# A nanobody against a DUF4625 domain-containing protein from Bacteroidota

Target sequence: MQKIYLCLILASTLLSCSADDEKVSEVSILVANESLYDFKNVIVNSASGTKDFENIDSQDSSPYQVFESAYRYAFIELQIDGKTYTMQPIDYVGETPLEDGFYTYIINANDSQDQYGKLSLTLRND

Starting nanobody: DVQLQESGGGLVQAGGSLRLSCAASGSVSGFYSLGWWRQAPGKEREFVARIIFFEIIRLADSVKGRFTISIDSAENTLALQMNRLKPEDTAVYYCFAQDWPEYWGQGTQVTVSS

The predicted pose of the binder on its target:
Amino acid sequence: MQKIYLCLILASTLLSCSADDEKVSEVSILVANESLYDFKNVIVNSASGTKDFENIDSQDSSPYQVFESAYRYAFIELQIDGKTYTMQPIDYVGETPLEDGFYTYIINANDSQDQYGKLSLTLRND
Amino acid sequence: DVQLQESGGGLVQAGGSLRLSCAASGSVSGFYSLGWWRQAPGKEREFVARIIFFEIIRLADSVKGRFTISIDSAENTLALQMNRLKPEDTAVYYCFAQDWPEYWGQGTQVTVSS
Repeated sequence: MQKIYLCLILASTLLSCSADDEKVSEVSILVANESLYDFKNVIVNSASGTKDFENIDSQDSSPYQVFESAYRYAFIELQIDGKTYTMQPIDYVGETPLEDGFYTYIINANDSQDQYGKLSLTLRND
Repeated sequence: DVQLQESGGGLVQAGGSLRLSCAASGSVSGFYSLGWWRQAPGKEREFVARIIFFEIIRLADSVKGRFTISIDSAENTLALQMNRLKPEDTAVYYCFAQDWPEYWGQGTQVTVSS
């Protein structure tokens, strides 16, 4: 019982040191594949930059990657069984960038073969 | 309507180099992806290289370390530098530009003799 408090005290001192040395000023995004399909060559573009999320098997997730800024939705390109599918925002006019923090782009895929109709995206705060 | 025109193809000895260019009638910055595919006689068209959002470069495994893809914004052209060419690189090379719909060039022949 008392050894748990020692871990909390140590974490408290580490937080103090971290607060002095580091700043969190960026948007961390991972991609979660909640579909029944394996995703190949996953590319995410926010207006601030493009990240290669590589391959993400069905029901799996990528590591976090950092964007300078990002939005509730993004440009997504990926392949399923050798065919390319995309989500393409028209623009981000009128959208507010996400606050600094950690988020998940949850991507699902239906049974459509339409390049623009197969993928869906939901944002999750983490 | 966008037109793509390849140039720079020709006959070259194995181990040699060629530089392909692709000129676009519209700005290349209007496409999220630009690249090259090739088709050898009797074979299906195969992927060679692409640039995605002017940041991510993808190359087919068969050309890694030998081919370089780039964009010349001043000339509004896409380029493919092909080094250490092999006879198996012999094909018609097609430029493509992608937004929706895809646009394809008419192709340029590359022939690598042994």

The site lay on the target's strands, including Ile43, Asn45, Thr50, Asp52, Phe75 and Glu77, and on loops bearing Asn41, Gln88, Gln115 and Tyr116. The starting nanobody met the strands with CDR1 and CDR2, and reached target Gln115 and Tyr116 with CDR3.

All structures, and all gains, losses and ties, were estimated by computation rather than measured. Each candidate was compared with the parent, the best design up to that point. Mutations are always in the nanobody, numbered sequentially rather than by an antibody scheme.

## The strand face from Thr50 to Glu77

The first candidate changed glutamate 55 to histidine and aspartate 99 to histidine. Glu55 had packed against target Thr50 and hydrogen-bonded to it, while Asp99 only grazed target Gln88. Predicted affinity was far lower. No reliable binding pose emerged, and either bulky ring could have been responsible.

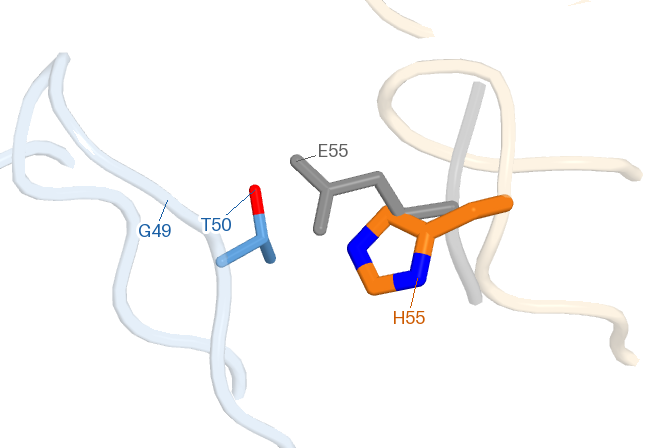
Glutamate 55 to histidine near target Gly49 and Thr50, with the old side chain gray, the new one orange and target residues blue. Throughout, dashed lines are the polar contacts of just the one model drawn; the discussion ignores those that don't recur across predictions.

Next came tyrosine 32 to leucine with glutamate 55 to asparagine. Tyr32 had rested on target Phe75 and Glu77, hydrogen-bonding to the latter, and Glu55 had engaged target Thr50. By the model, this candidate was much less likely to bind, and it could not be placed confidently. Leucine lacks tyrosine's ring and hydroxyl, although the second mutation may also have contributed.

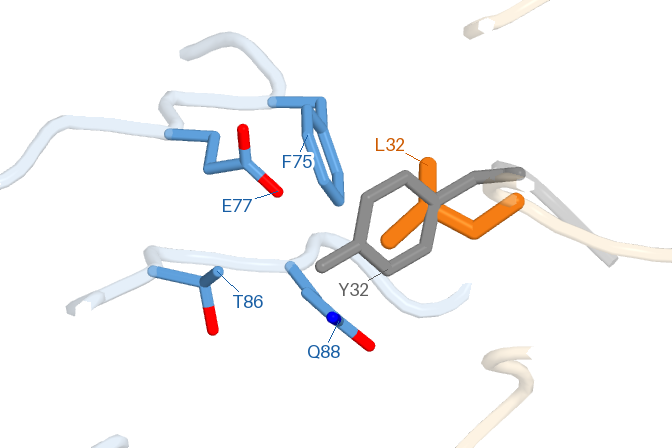
Tyrosine 32 to leucine near target Phe75 and Glu77.

Arginine 58 to lysine altered a residue that formed a salt bridge with target Asp52. Predicted affinity rose, and this candidate became the parent. Lys58 kept the bridge and added packing and a hydrogen bond with target Asn41. Its slimmer tip may have fitted better between the two.

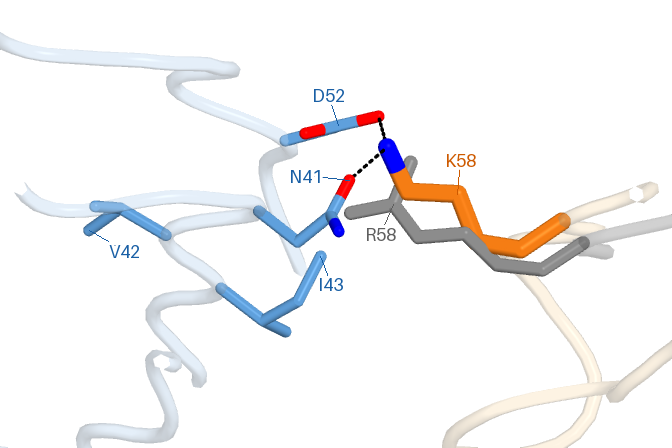
Arginine 58 to lysine near target Asn41 and Asp52.

Tyrosine 32 to arginine replaced the ring that lay on target Phe75 and hydrogen-bonded to Glu77. The result was a steep drop in predicted affinity, with no settled pose. Arginine could in principle pair with a glutamate, but charge apparently did not substitute for aromatic packing.

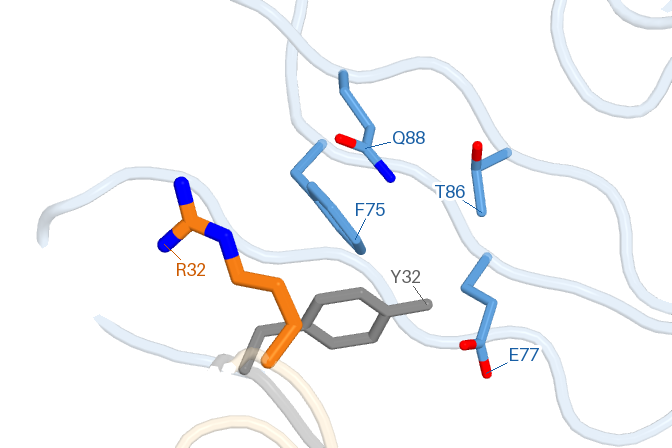
Tyrosine 32 to arginine near target Phe75 and Glu77.

Arginine 50 to leucine was combined with isoleucine 56 to valine. Arg50 had formed a salt bridge with target Glu77, and Ile56 had packed on target Thr50 and Asp52. The model made binding far less likely and found no convincing arrangement. Leucine cannot balance an acid and valine offers less packing surface, so either could have hurt.

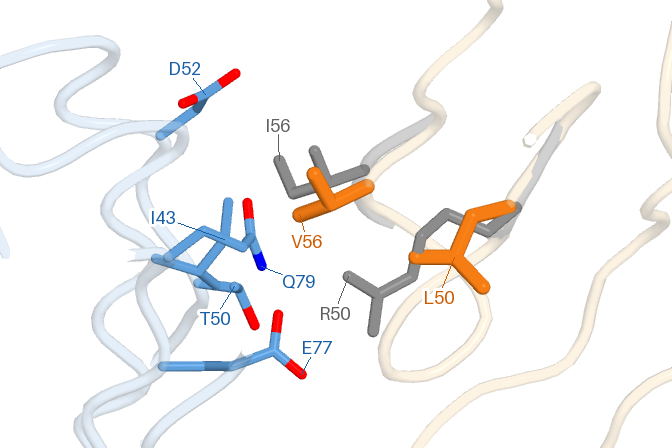
Arginine 50 to leucine and isoleucine 56 to valine near target Thr50, Asp52 and Glu77.

Arginine 50 to methionine changed only the partner of target Glu77. Predicted affinity fell sharply, and the complex was left uncertain. Methionine is long and flexible but uncharged, so length alone seemed unable to replace arginine.

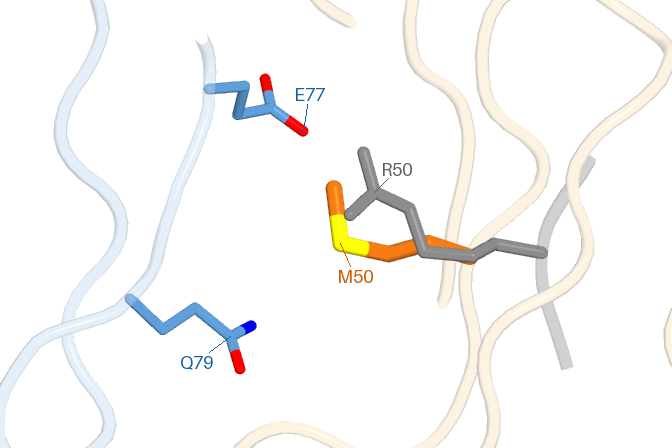
Arginine 50 to methionine near target Glu77 and Gln79.

Another candidate paired arginine 50 to lysine with glutamine 98 to histidine. Besides the Arg50 salt bridge, this involved the faint contact of Gln98 with the same target Glu77. It was much less likely to bind, by the model, and yielded no dependable pose. Arginine's reach and forked guanidinium group may have mattered beyond its charge, but His98 clouded that reading.

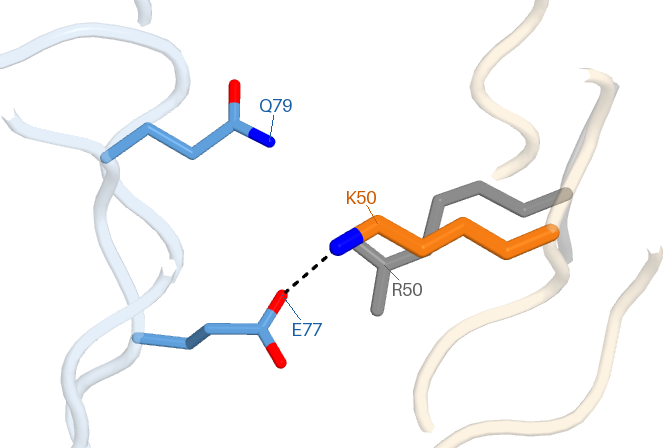
Arginine 50 to lysine near target Glu77 and Gln79.

## CDR3 and the edges of the site

Glutamine 98 to lysine was tried with proline 101 to aspartate. Gln98 had merely brushed target Glu77, and Pro101 had no lasting contact. Predicted affinity was higher, and both mutations entered the parent. Lys98 hydrogen-bonded to target Gln115 and Tyr116, while Asp101 stayed clear of the target. The backbones of nanobody Asp99 and Trp100 gained hydrogen bonds to target Gln88 and Tyr116, respectively. Lysine's reach, a loop freed of proline, or both may have seated CDR3 better.

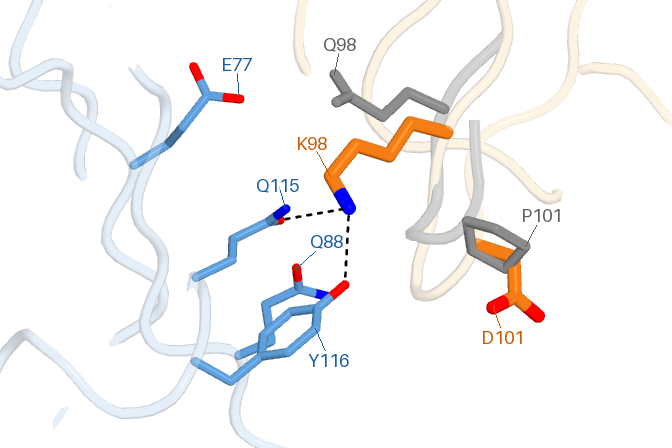
Glutamine 98 to lysine and proline 101 to aspartate, with target Gln88, Gln115 and Tyr116.

Glutamate 55 to aspartate and aspartate 99 to glycine followed. Glu55 had packed and hydrogen-bonded at target Thr50, and Asp99 had bonded to target Gln88 through its backbone. Predicted affinity was about the same, so the parent stayed. The shorter Asp55 scarcely reached Thr50, whereas Gly99 kept the backbone bond. Nanobody Lys58 lost its packing on target Asn41, and Lys98 its bond to target Tyr116. These contacts seemed dispensable, unless a gain elsewhere offset them.

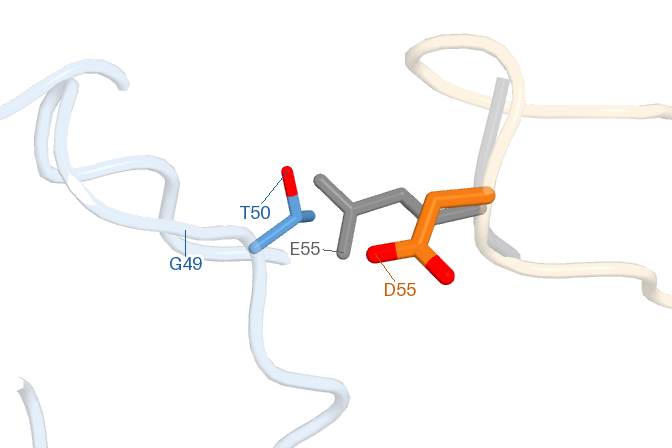
Glutamate 55 to aspartate near target Gly49 and Thr50.

Isoleucine 56 to leucine reshaped the side chain lying on target Thr50 and Asp52. The model found this candidate about as likely to bind, and it was not adopted. Leu56 kept both contacts and added target Ile43, while nanobody Glu55 gained a bond to the Thr50 backbone. The Lys58 packing and the Lys98 bond to target Tyr116 were lost again. Either hydrophobic isomer appeared to suit this spot.

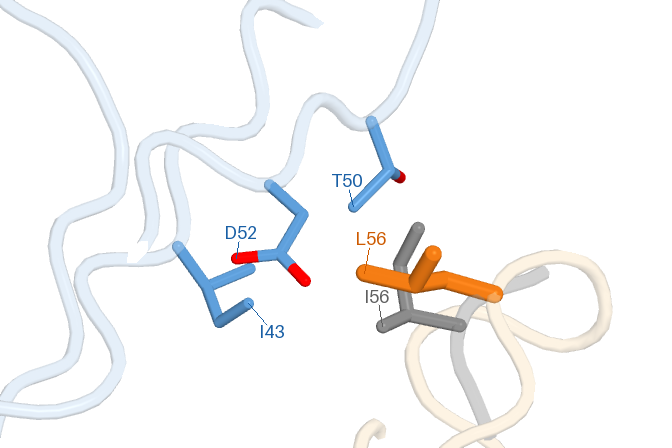
Isoleucine 56 to leucine near target Ile43, Thr50 and Asp52.

## CDR1 and CDR2 around Phe75 and Asp52

Phenylalanine 31 to leucine changed a CDR1 residue with no steady target contact. Predicted affinity went down. Leu31 made no steady contact either, so the interface offered no explanation.

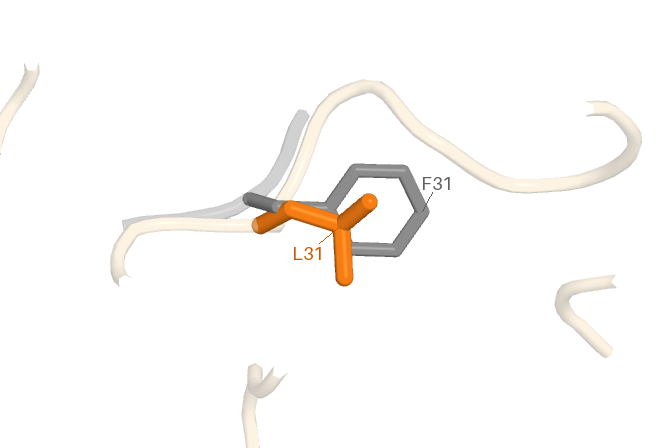
Phenylalanine 31 to leucine, with no target residue close enough to draw.

Phenylalanine 53 to methionine replaced a ring nestled against target Asn45, Thr50 and Phe75. Binding became far less likely in the model, which reached no firm pose. A flexible hydrophobic chain probably could not cover those three residues as a flat, rigid ring had.

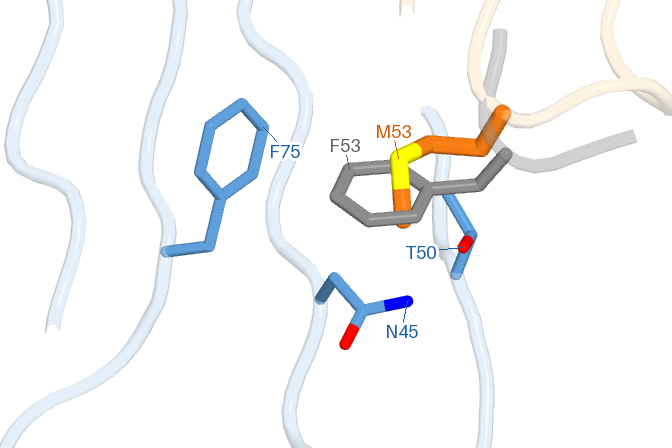
Phenylalanine 53 to methionine near target Asn45, Thr50 and Phe75.

Lysine 58 to arginine came with aspartate 99 to serine. Lys58 had engaged target Asn41 and Asp52, and the Asp99 backbone had bonded to target Gln88. This candidate had lower predicted affinity. Ser99 retained the backbone bond, and Arg58 made the salt bridge and packed on Asn41 without hydrogen-bonding to it. That agreed with the earlier preference for lysine, though serine's share was unknown.

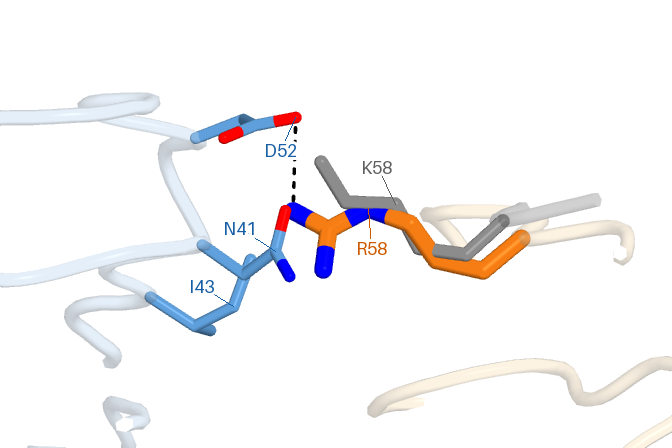
Lysine 58 to arginine near target Asn41 and Asp52.

Tyrosine 32 to serine was joined by glutamate 102 to aspartate. Tyr32 had contacted target Phe75 and Glu77, while Glu102 only skimmed target Gln115. Predicted affinity was much lower, and the placement was unresolved. Serine has a hydroxyl but lacks the ring that positions it, a plausible cause that this pair did not isolate.

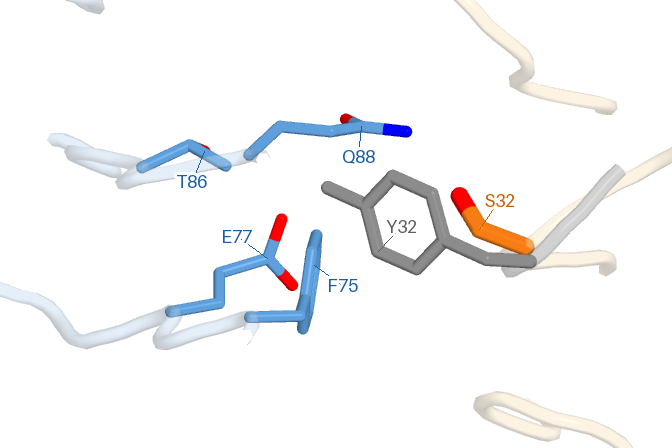
Tyrosine 32 to serine near target Phe75 and Glu77.

Phenylalanine 53 to isoleucine and glutamate 55 to leucine altered two neighbors of target Thr50, with Phe53 also covering target Asn45 and Phe75. The model judged the pair much less likely to bind and gave no trustworthy complex. Both a ring and a hydrogen-bonding side chain had gone, and their effects could not be separated.

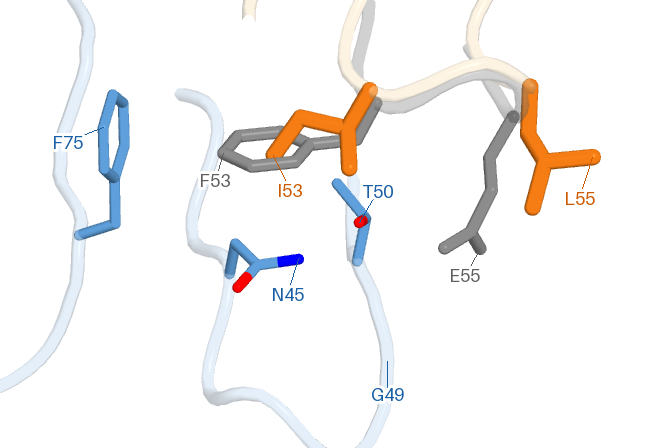
Phenylalanine 53 to isoleucine and glutamate 55 to leucine near target Asn45, Thr50 and Phe75.

## Contacts at Gln88, Thr50 and Gln115

Phenylalanine 31 to leucine was then combined with aspartate 99 to glycine. Phe31 had no steady target contact, and Asp99 had bonded to target Gln88 through its backbone. Predicted affinity was higher, making this the new parent. Leu31 remained off the target and Gly99 kept the bond, while nanobody Lys58 lost its packing on target Asn41 and Lys98 its bond to target Tyr116. The contacts did not explain the gain. Since Leu31 alone had been unfavorable, glycine's flexibility or the removal of a negative charge may have helped, perhaps only in this combination.

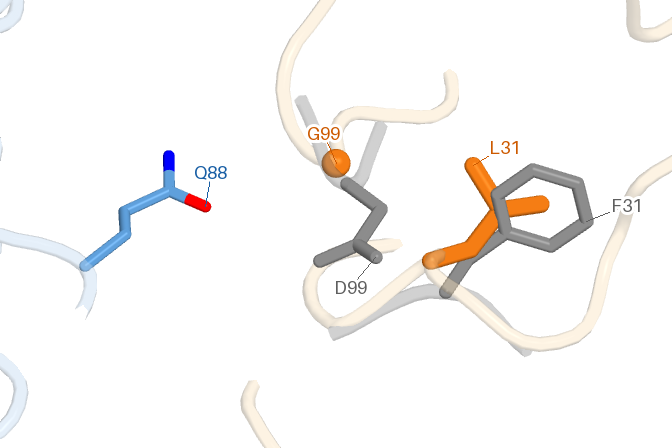
Phenylalanine 31 to leucine and aspartate 99 to glycine, with target Gln88.

Phenylalanine 53 to valine was paired with glutamate 55 to valine. Phe53 had packed on target Asn45, Thr50 and Phe75, and Glu55 had hydrogen-bonded to Thr50. A large loss of predicted affinity followed, with no clear binding mode. The two short side chains probably left this patch poorly covered.

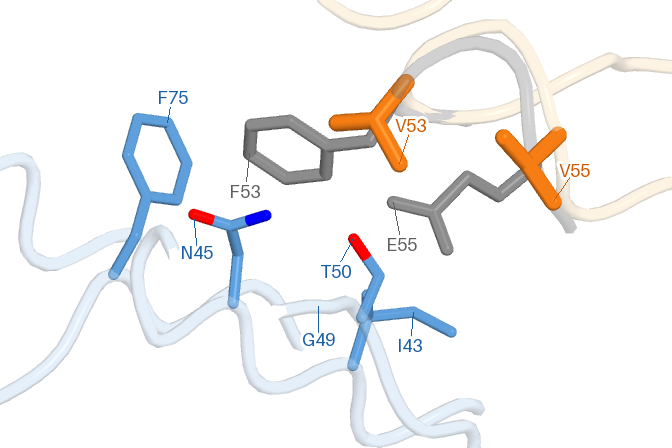
Phenylalanine 53 to valine and glutamate 55 to valine near target Asn45, Thr50 and Phe75.

Valine 28 to threonine accompanied lysine 98 to methionine. Val28 had no persistent contact, whereas Lys98 packed on target Thr84 and hydrogen-bonded to Gln115. By the model, this candidate was less likely to bind. Thr28 stayed away from the target, Met98 hardly met Thr84 or Gln115, and nanobody Ile56 lost its packing on target Asp52. Losing lysine's amine was a likely cause, though Thr28 was never tested alone.

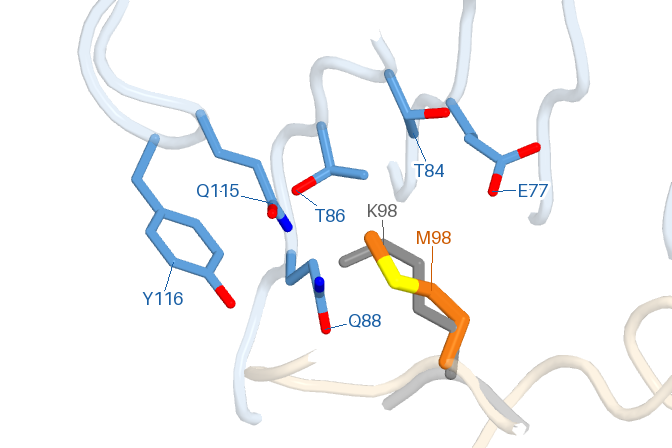
Lysine 98 to methionine near target Thr84 and Gln115.

## The whole interface

The best design carried phenylalanine 31 to leucine, arginine 58 to lysine, glutamine 98 to lysine, aspartate 99 to glycine and proline 101 to aspartate. Its predicted affinity was far higher than the starting nanobody's, and its interface was modelled with confidence.

Final nanobody: DVQLQESGGGLVQAGGSLRLSCAASGSVSGLYSLGWWRQAPGKEREFVARIIFFEIIKLADSVKGRFTISIDSAENTLALQMNRLKPEDTAVYYCFAKGWDEYWGQGTQVTVSS

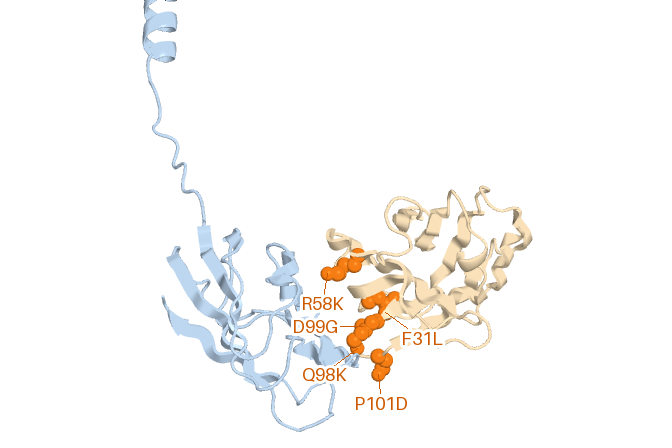
The final complex, with the target pale blue, the nanobody pale orange and side chains that differ from the start as orange spheres.

The predictions favored keeping three nanobody anchors: Tyr32 on target Phe75 and Glu77, Arg50 paired with Glu77, and Phe53 across target Asn45, Thr50 and Phe75. Each suffered a large predicted loss when replaced alone, which argued against giving up either ring or the arginine.

Around them, the model favored lysine at 58 for target Asn41 and Asp52, and accepted isoleucine or leucine at 56. Only acids were tolerated at 55, although that position was never varied alone. Nanobody Ile52 on target Ile43, and Trp100 on target Gln88 and Tyr116, added packing but went untested.

In CDR3, the predictions favored Lys98 reaching target Gln115, introduced together with Asp101. Position 99 bonded to target Gln88 through its backbone and needed no side chain, with glycine favored alongside Leu31. The changes to avoid, by the model, were those that stripped aromatic packing or the salt bridge from the target's Phe75 and Glu77 patch.